Engineer: An arginine on a loop marks the site on our target, a rhodanese-like domain-containing protein from Pseudomonadota.

The target sequence is MKRSITPSELAKRLETGGAPLILDVRRTEDAQADPSQVPGAEGRDPTEAEVWAAELPPDREVVIYCKHGRSISNTVLETLQARGVNACFIEGGLTAWNEAADDKPHVEKS

The starting minibinder, 90 residues long, is SLPQARLKMRWLMNLDKYLNLAEEMLENSDPGDVDLRRELREVASFIRALTQEVMAAKEVSKEVFEFYKALLNKKMKRLIEEFERKYVNQ

How do they meet?

Analyst: Every structure and outcome here is computed, with nothing measured. That arginine is the target's Arg70, contacted by Asp16, Leu19, Asn20 and Glu23 on the binder's first helix. Earlier in that helix, Met9, Leu12 and Met13 cover a target patch formed by Pro46, Thr47, Ile72 and Thr75, while Arg6 pairs with the target's Glu48. Each mutant is compared with the parent, meaning the best design so far.

Engineer: What does L12D/M13Y do?

Analyst: Predicted binding is far weaker, so the parent stays. Binder Leu12 rests on target Thr75, and Met13 lies against target Arg27, Pro46, Thr47 and Ile72. The mutant cannot be placed reliably. Burying a charge or crowding in a ring could each be responsible.

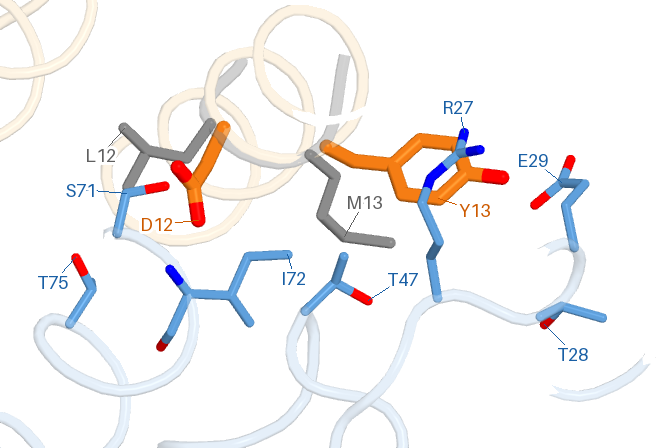
L12D/M13Y laid onto the parent's pose near target Arg27, Thr47, Ile72 and Thr75, with old side chains gray, new ones orange and target residues blue. Each close-up shows one of several predicted models, with close polar atoms joined by dashes; the text goes by what most predictions agree on, which may be fewer bonds.

Engineer: How about W11F/L19A?

Analyst: Computed binding goes up sharply, and this becomes the parent. Neither ring at binder position 11 keeps a target contact. Ala19 gives up leucine's contact with target Arg70, and binder Asp16 loses its salt bridge to that arginine. These contacts do not explain the gain.

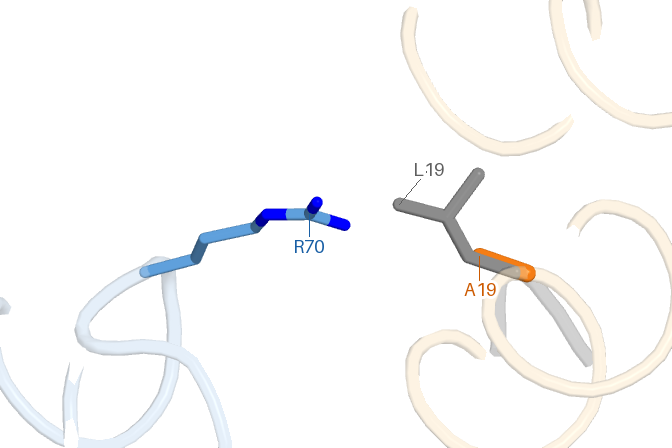
L19A beside target Arg70.

Engineer: And E23D/L36F?

Analyst: The pair is predicted to be harmless, with no real gain, and is not kept. Binder Glu23 forms a salt bridge with target Arg70, which the shorter aspartate only grazes. Position 36, on the second helix, has no lasting contact either way. That bridge seems dispensable here.

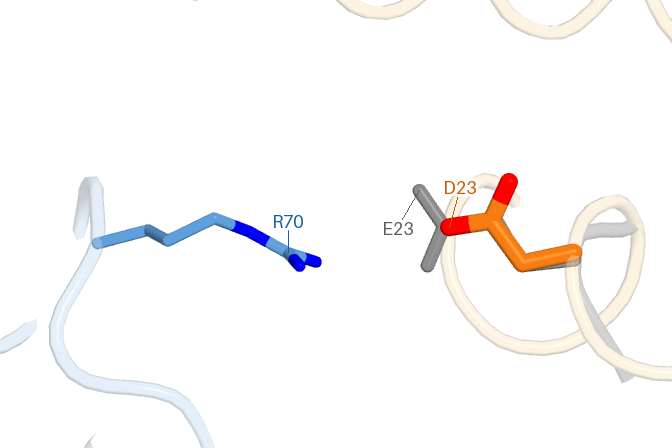
E23D beside target Arg70.

Engineer: What happens with L12F/E24L?

Analyst: It scores far below the parent. There, binder Leu12 touches target Thr75 and Glu24 pairs with target Lys67, whereas the mutant has no dependable bound arrangement. Phenylalanine may be too bulky, and leucine cannot form a salt bridge, but their effects cannot be separated.

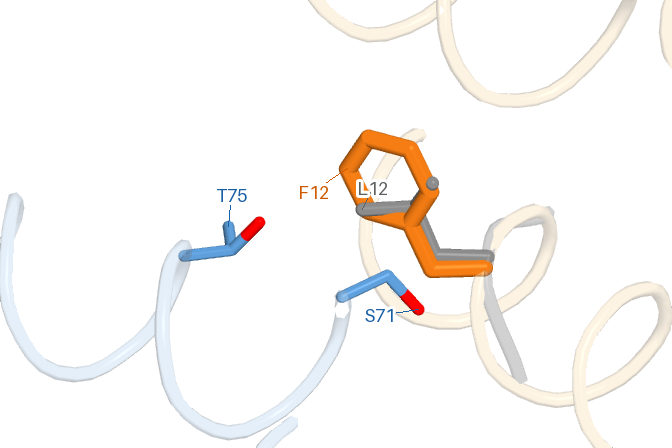
L12F laid onto the parent's pose near target Ser71 and Thr75.

Engineer: How does N20E/E24V fare?

Analyst: Predicted binding is weaker. Binder Asn20 only brushes target Lys67, His68 and Arg70. Glu20 gains salt bridges to target Arg27 and Lys67 and a hydrogen bond to His68, but sits near the target's negative Asp30. Meanwhile, Val24 loses the bridge to Lys67. That loss or the repulsion may outweigh the new bonds.

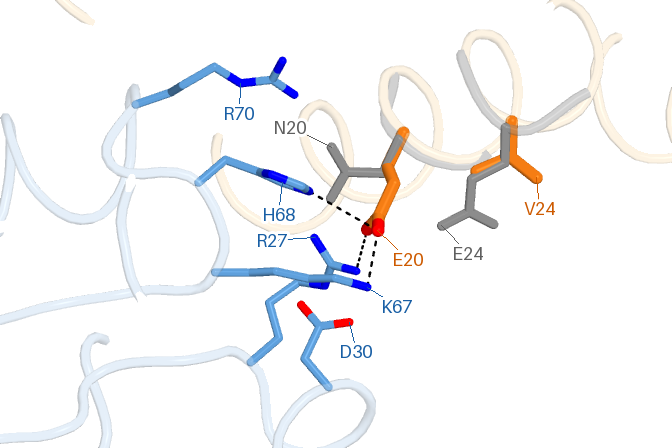
N20E/E24V with target Arg27, Asp30, Lys67, His68 and Arg70.

Engineer: What about D16T/M55Q?

Analyst: It is expected to reduce affinity greatly. Binder Asp16 leans on target Ile72, despite the like charge of target Asp30 nearby, and Met55 reaches from the second helix to target Ser71. Neither replacement holds a contact, and the binder sits differently, suggesting that one or both original residues help position it.

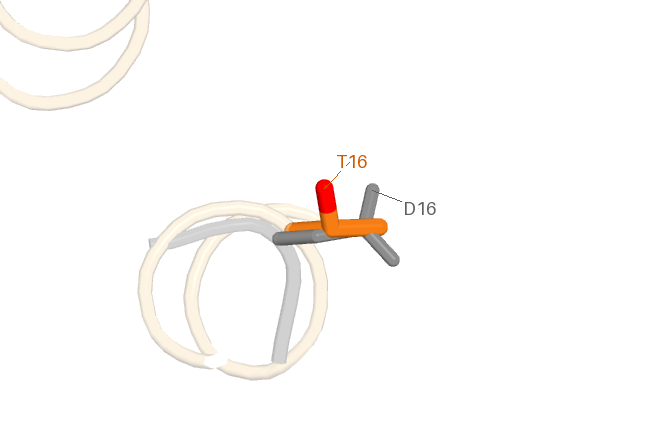
D16T, with the parent binder laid onto the new pose and no target residue near enough to draw.

Engineer: Does D30S in the binder matter?

Analyst: Computed binding is essentially unchanged, and the parent stays. This loop position has no stable contact with the target as either aspartate or serine.

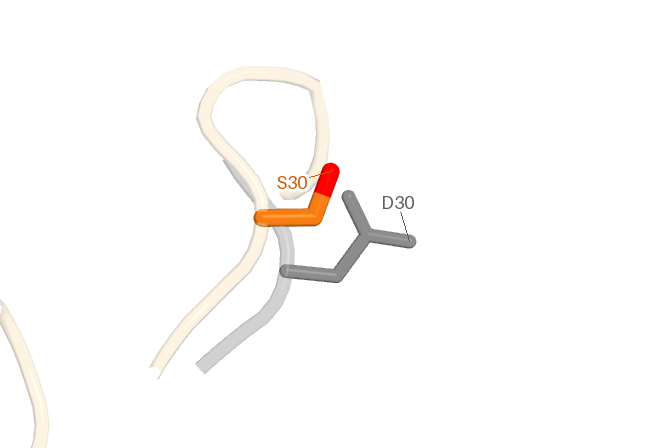
Binder substitution D30S, with no target residue near enough to draw.

Engineer: What does A19L do?

Analyst: It scores above the parent and is carried forward. Leucine restores the contact with target Arg70 that alanine lacks, probably by lying along arginine's nonpolar stem. Binder Asp16 regains its bridge to Arg70, and Asn20 gains a hydrogen bond to target His68. The design now differs from the start only by W11F, so the earlier gain traces to Phe11. It might improve the binder's own packing, though that is conjecture.

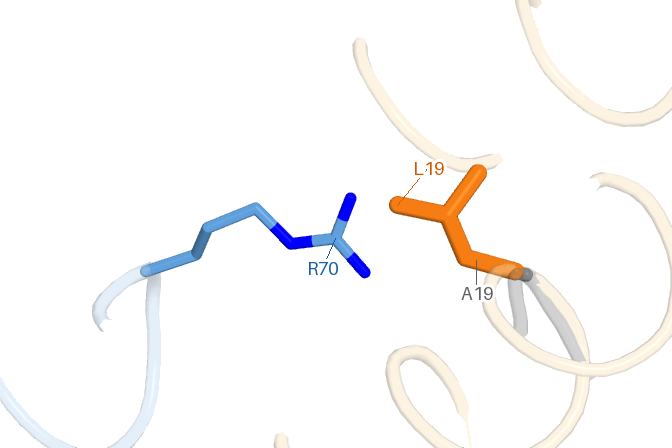
A19L beside target Arg70.

Engineer: And N20E/T51R?

Analyst: Computed binding goes down steeply. Binder Asn20 hydrogen-bonds to target His68 and Arg70, while Thr51, on the second helix, skims target Ser71. The mutant has no trustworthy placement. Both mutants containing Glu20 lose ground, which hints that a neutral amide suits this spot better, but each includes another substitution.

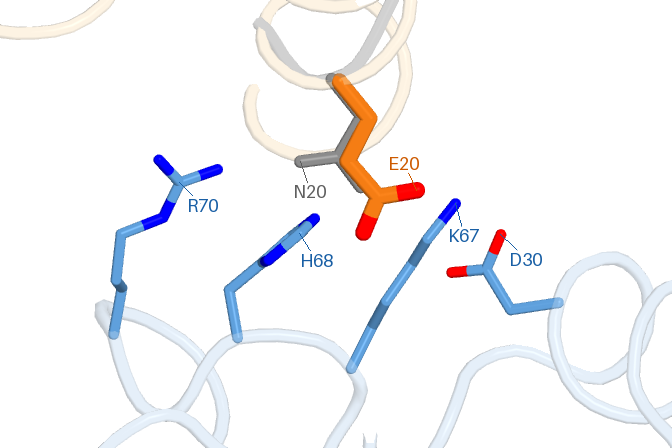
N20E laid onto the parent's pose near target Asp30, Lys67, His68 and Arg70.

Engineer: What comes of M13L/N14F?

Analyst: Predicted binding is stronger, making this the new parent. Binder Leu13 keeps methionine's contacts with target Arg27, Pro46 and Ile72 but drops Thr47. Position 14 makes no persistent contact before or after, and the bridge from binder Asp16 to target Arg70 disappears again. Leucine is less flexible and may cost less to hold in place, but the contacts offer no clear explanation, and neither substitution can be credited alone.

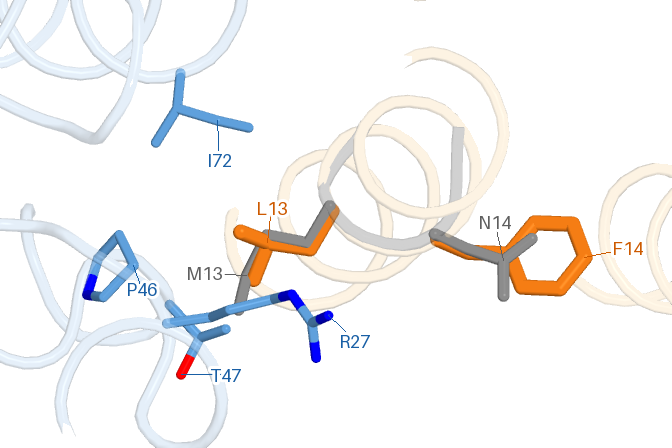
M13L/N14F with target Arg27, Pro46, Thr47 and Ile72.

Engineer: How does L2R/L12E compare?

Analyst: It is predicted to be very harmful. Binder Arg2 lies against target Glu50 and Val51, as leucine does. Glu12 still touches target Thr75 and adds a hydrogen bond to it, and binder Asp16 recovers its bridge to target Arg70. The added bonds give no hint of the loss. One possibility is that stripping water from glutamate costs more than they repay, though Arg2 may contribute.

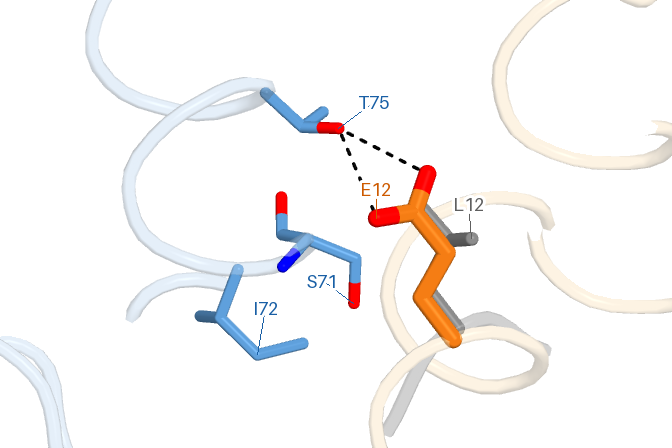
L12E with target Ser71, Ile72 and Thr75.

Engineer: What about V34Y/D35E?

Analyst: It scores about level with the parent and is not adopted. Both positions are on the binder's second helix, and neither the old nor the new side chains consistently reach the target.

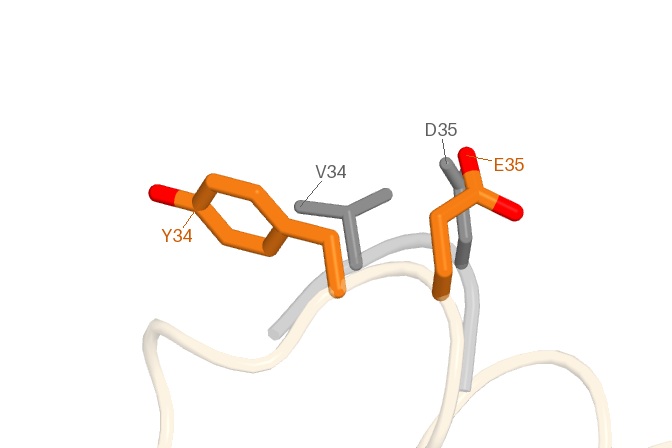
V34Y/D35E, with no target residue near enough to draw.

Engineer: And A5V/L12V?

Analyst: Predicted binding is much weaker. In the parent, binder Ala5 sits against target Glu50 and Leu12 against target Thr75, while the mutant's placement is uncertain. Valine branches close to the backbone and suits helices less well than either original. It may also be too wide at position 5 or too short at position 12.

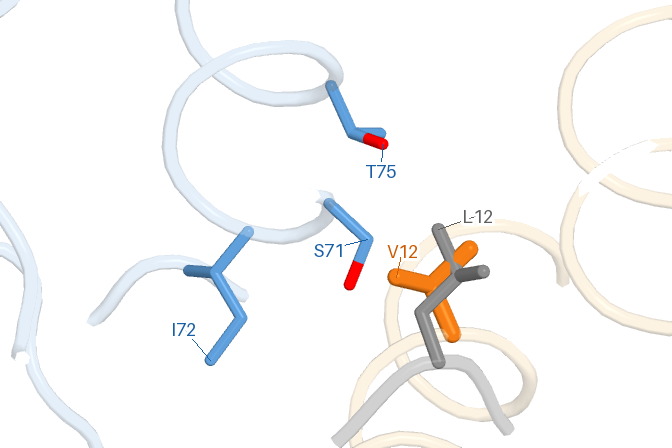
L12V with target Ser71, Ile72 and Thr75.

Engineer: What is the effect of R6H?

Analyst: Computed binding goes down. Binder Arg6 lies along target Glu48 and forms a salt bridge with it. Histidine instead touches target Thr47 and hydrogen-bonds to its backbone. A shorter, mostly neutral side chain apparently cannot make up for the charge pair.

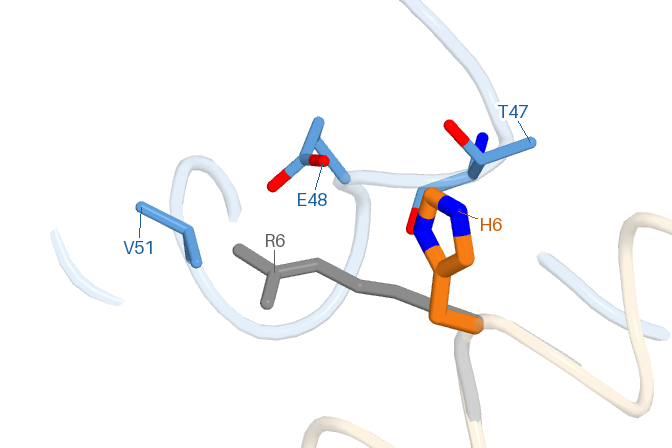
R6H with target Thr47, Glu48 and Val51.

Engineer: How about M9K?

Analyst: This substitution alone is expected to reduce affinity severely. Binder Met9 nestles among target Pro46, Thr47, Ile72 and Thr75, and with lysine no convincing complex emerges. Both side chains are long and flexible, so the likely problem is putting a charge into a largely nonpolar patch.

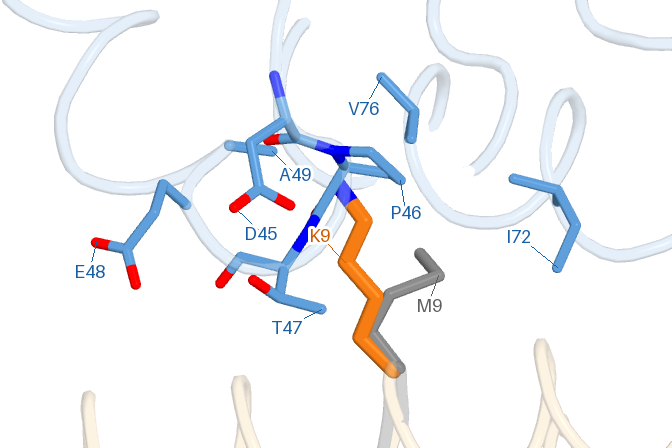
M9K laid onto the parent's pose near target Pro46, Thr47, Ile72 and Val76.

Engineer: What does D16P/L19F give?

Analyst: That mutant scores far below the parent. Binder Asp16 and Leu19 contact target Ile72 and Arg70 respectively, but their replacements cannot be located with confidence. Proline lacks the backbone hydrogen needed for helical bonding and probably distorts the main binding helix. The larger Phe19 could also interfere.

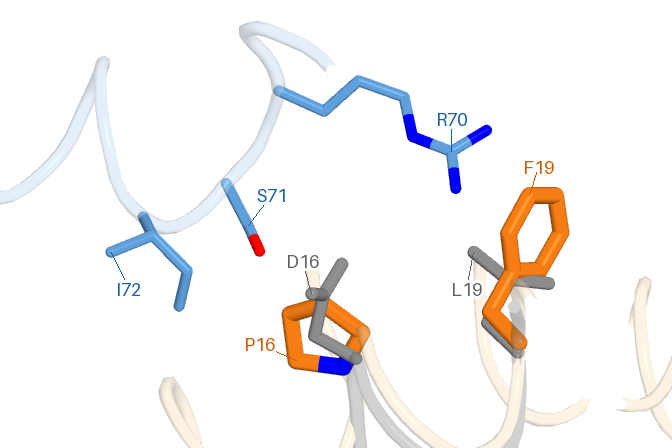
D16P/L19F laid onto the parent's pose near target Arg70, Ser71 and Ile72.

Engineer: And R6N?

Analyst: It is predicted to be harmful. Binder Asn6 hydrogen-bonds to target Thr47, including its backbone, and to Glu48, but arginine's salt bridge with Glu48 is gone. As with histidine, hydrogen bonding seems a poor exchange for arginine's reach and charge.

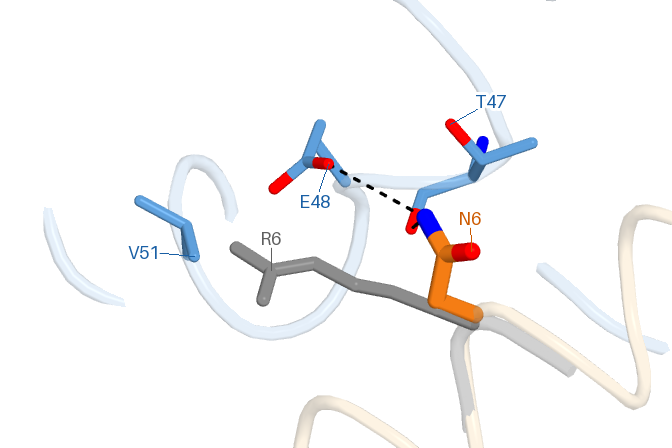
R6N with target Thr47, Glu48 and Val51.

Engineer: Which design comes out best overall?

Analyst: The one carrying W11F/M13L/N14F. Its predicted binding is far stronger than the starting design's, and its interface is modelled with confidence.

Its sequence is SLPQARLKMRFLLFLDKYLNLAEEMLENSDPGDVDLRRELREVASFIRALTQEVMAAKEVSKEVFEFYKALLNKKMKRLIEEFERKYVNQ

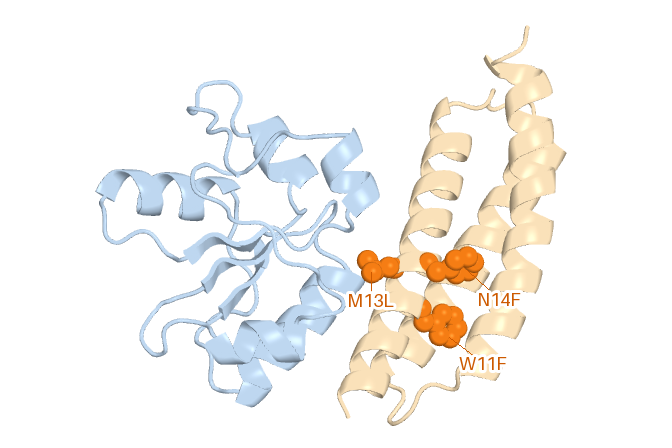
The whole final complex, with the target pale blue, the binder pale orange and side chains that differ from the start as orange spheres.

Engineer: So what does this target want from a binder?

Analyst: The predictions favor one main helix with uncharged, greasy side chains at its center: Met9, Leu12 and Leu13 over the target's Pro46, Thr47, Ile72 and Thr75. On one side, they favor the long, positive Arg6 against target Glu48, with Leu2 and a small Ala5 by target Glu50. On the other, they favor Leu19 against target Arg70, accompanied by a neutral Asn20 and by Glu23, although salt bridges to that arginine appear optional. Binder Asp16 and Met55 may help set the orientation. Phenylalanine is preferred to tryptophan at position 11, even without a steady contact.

They disfavor lysine at binder position 9 and shorter polar replacements for Arg6. With less certainty, because the substitutions come in pairs, they also argue against acidic, aromatic or shorter replacements for Leu12, glutamate at position 20, and proline within the helix. Extra polar bonds alone are no sign of stronger predicted binding at this site.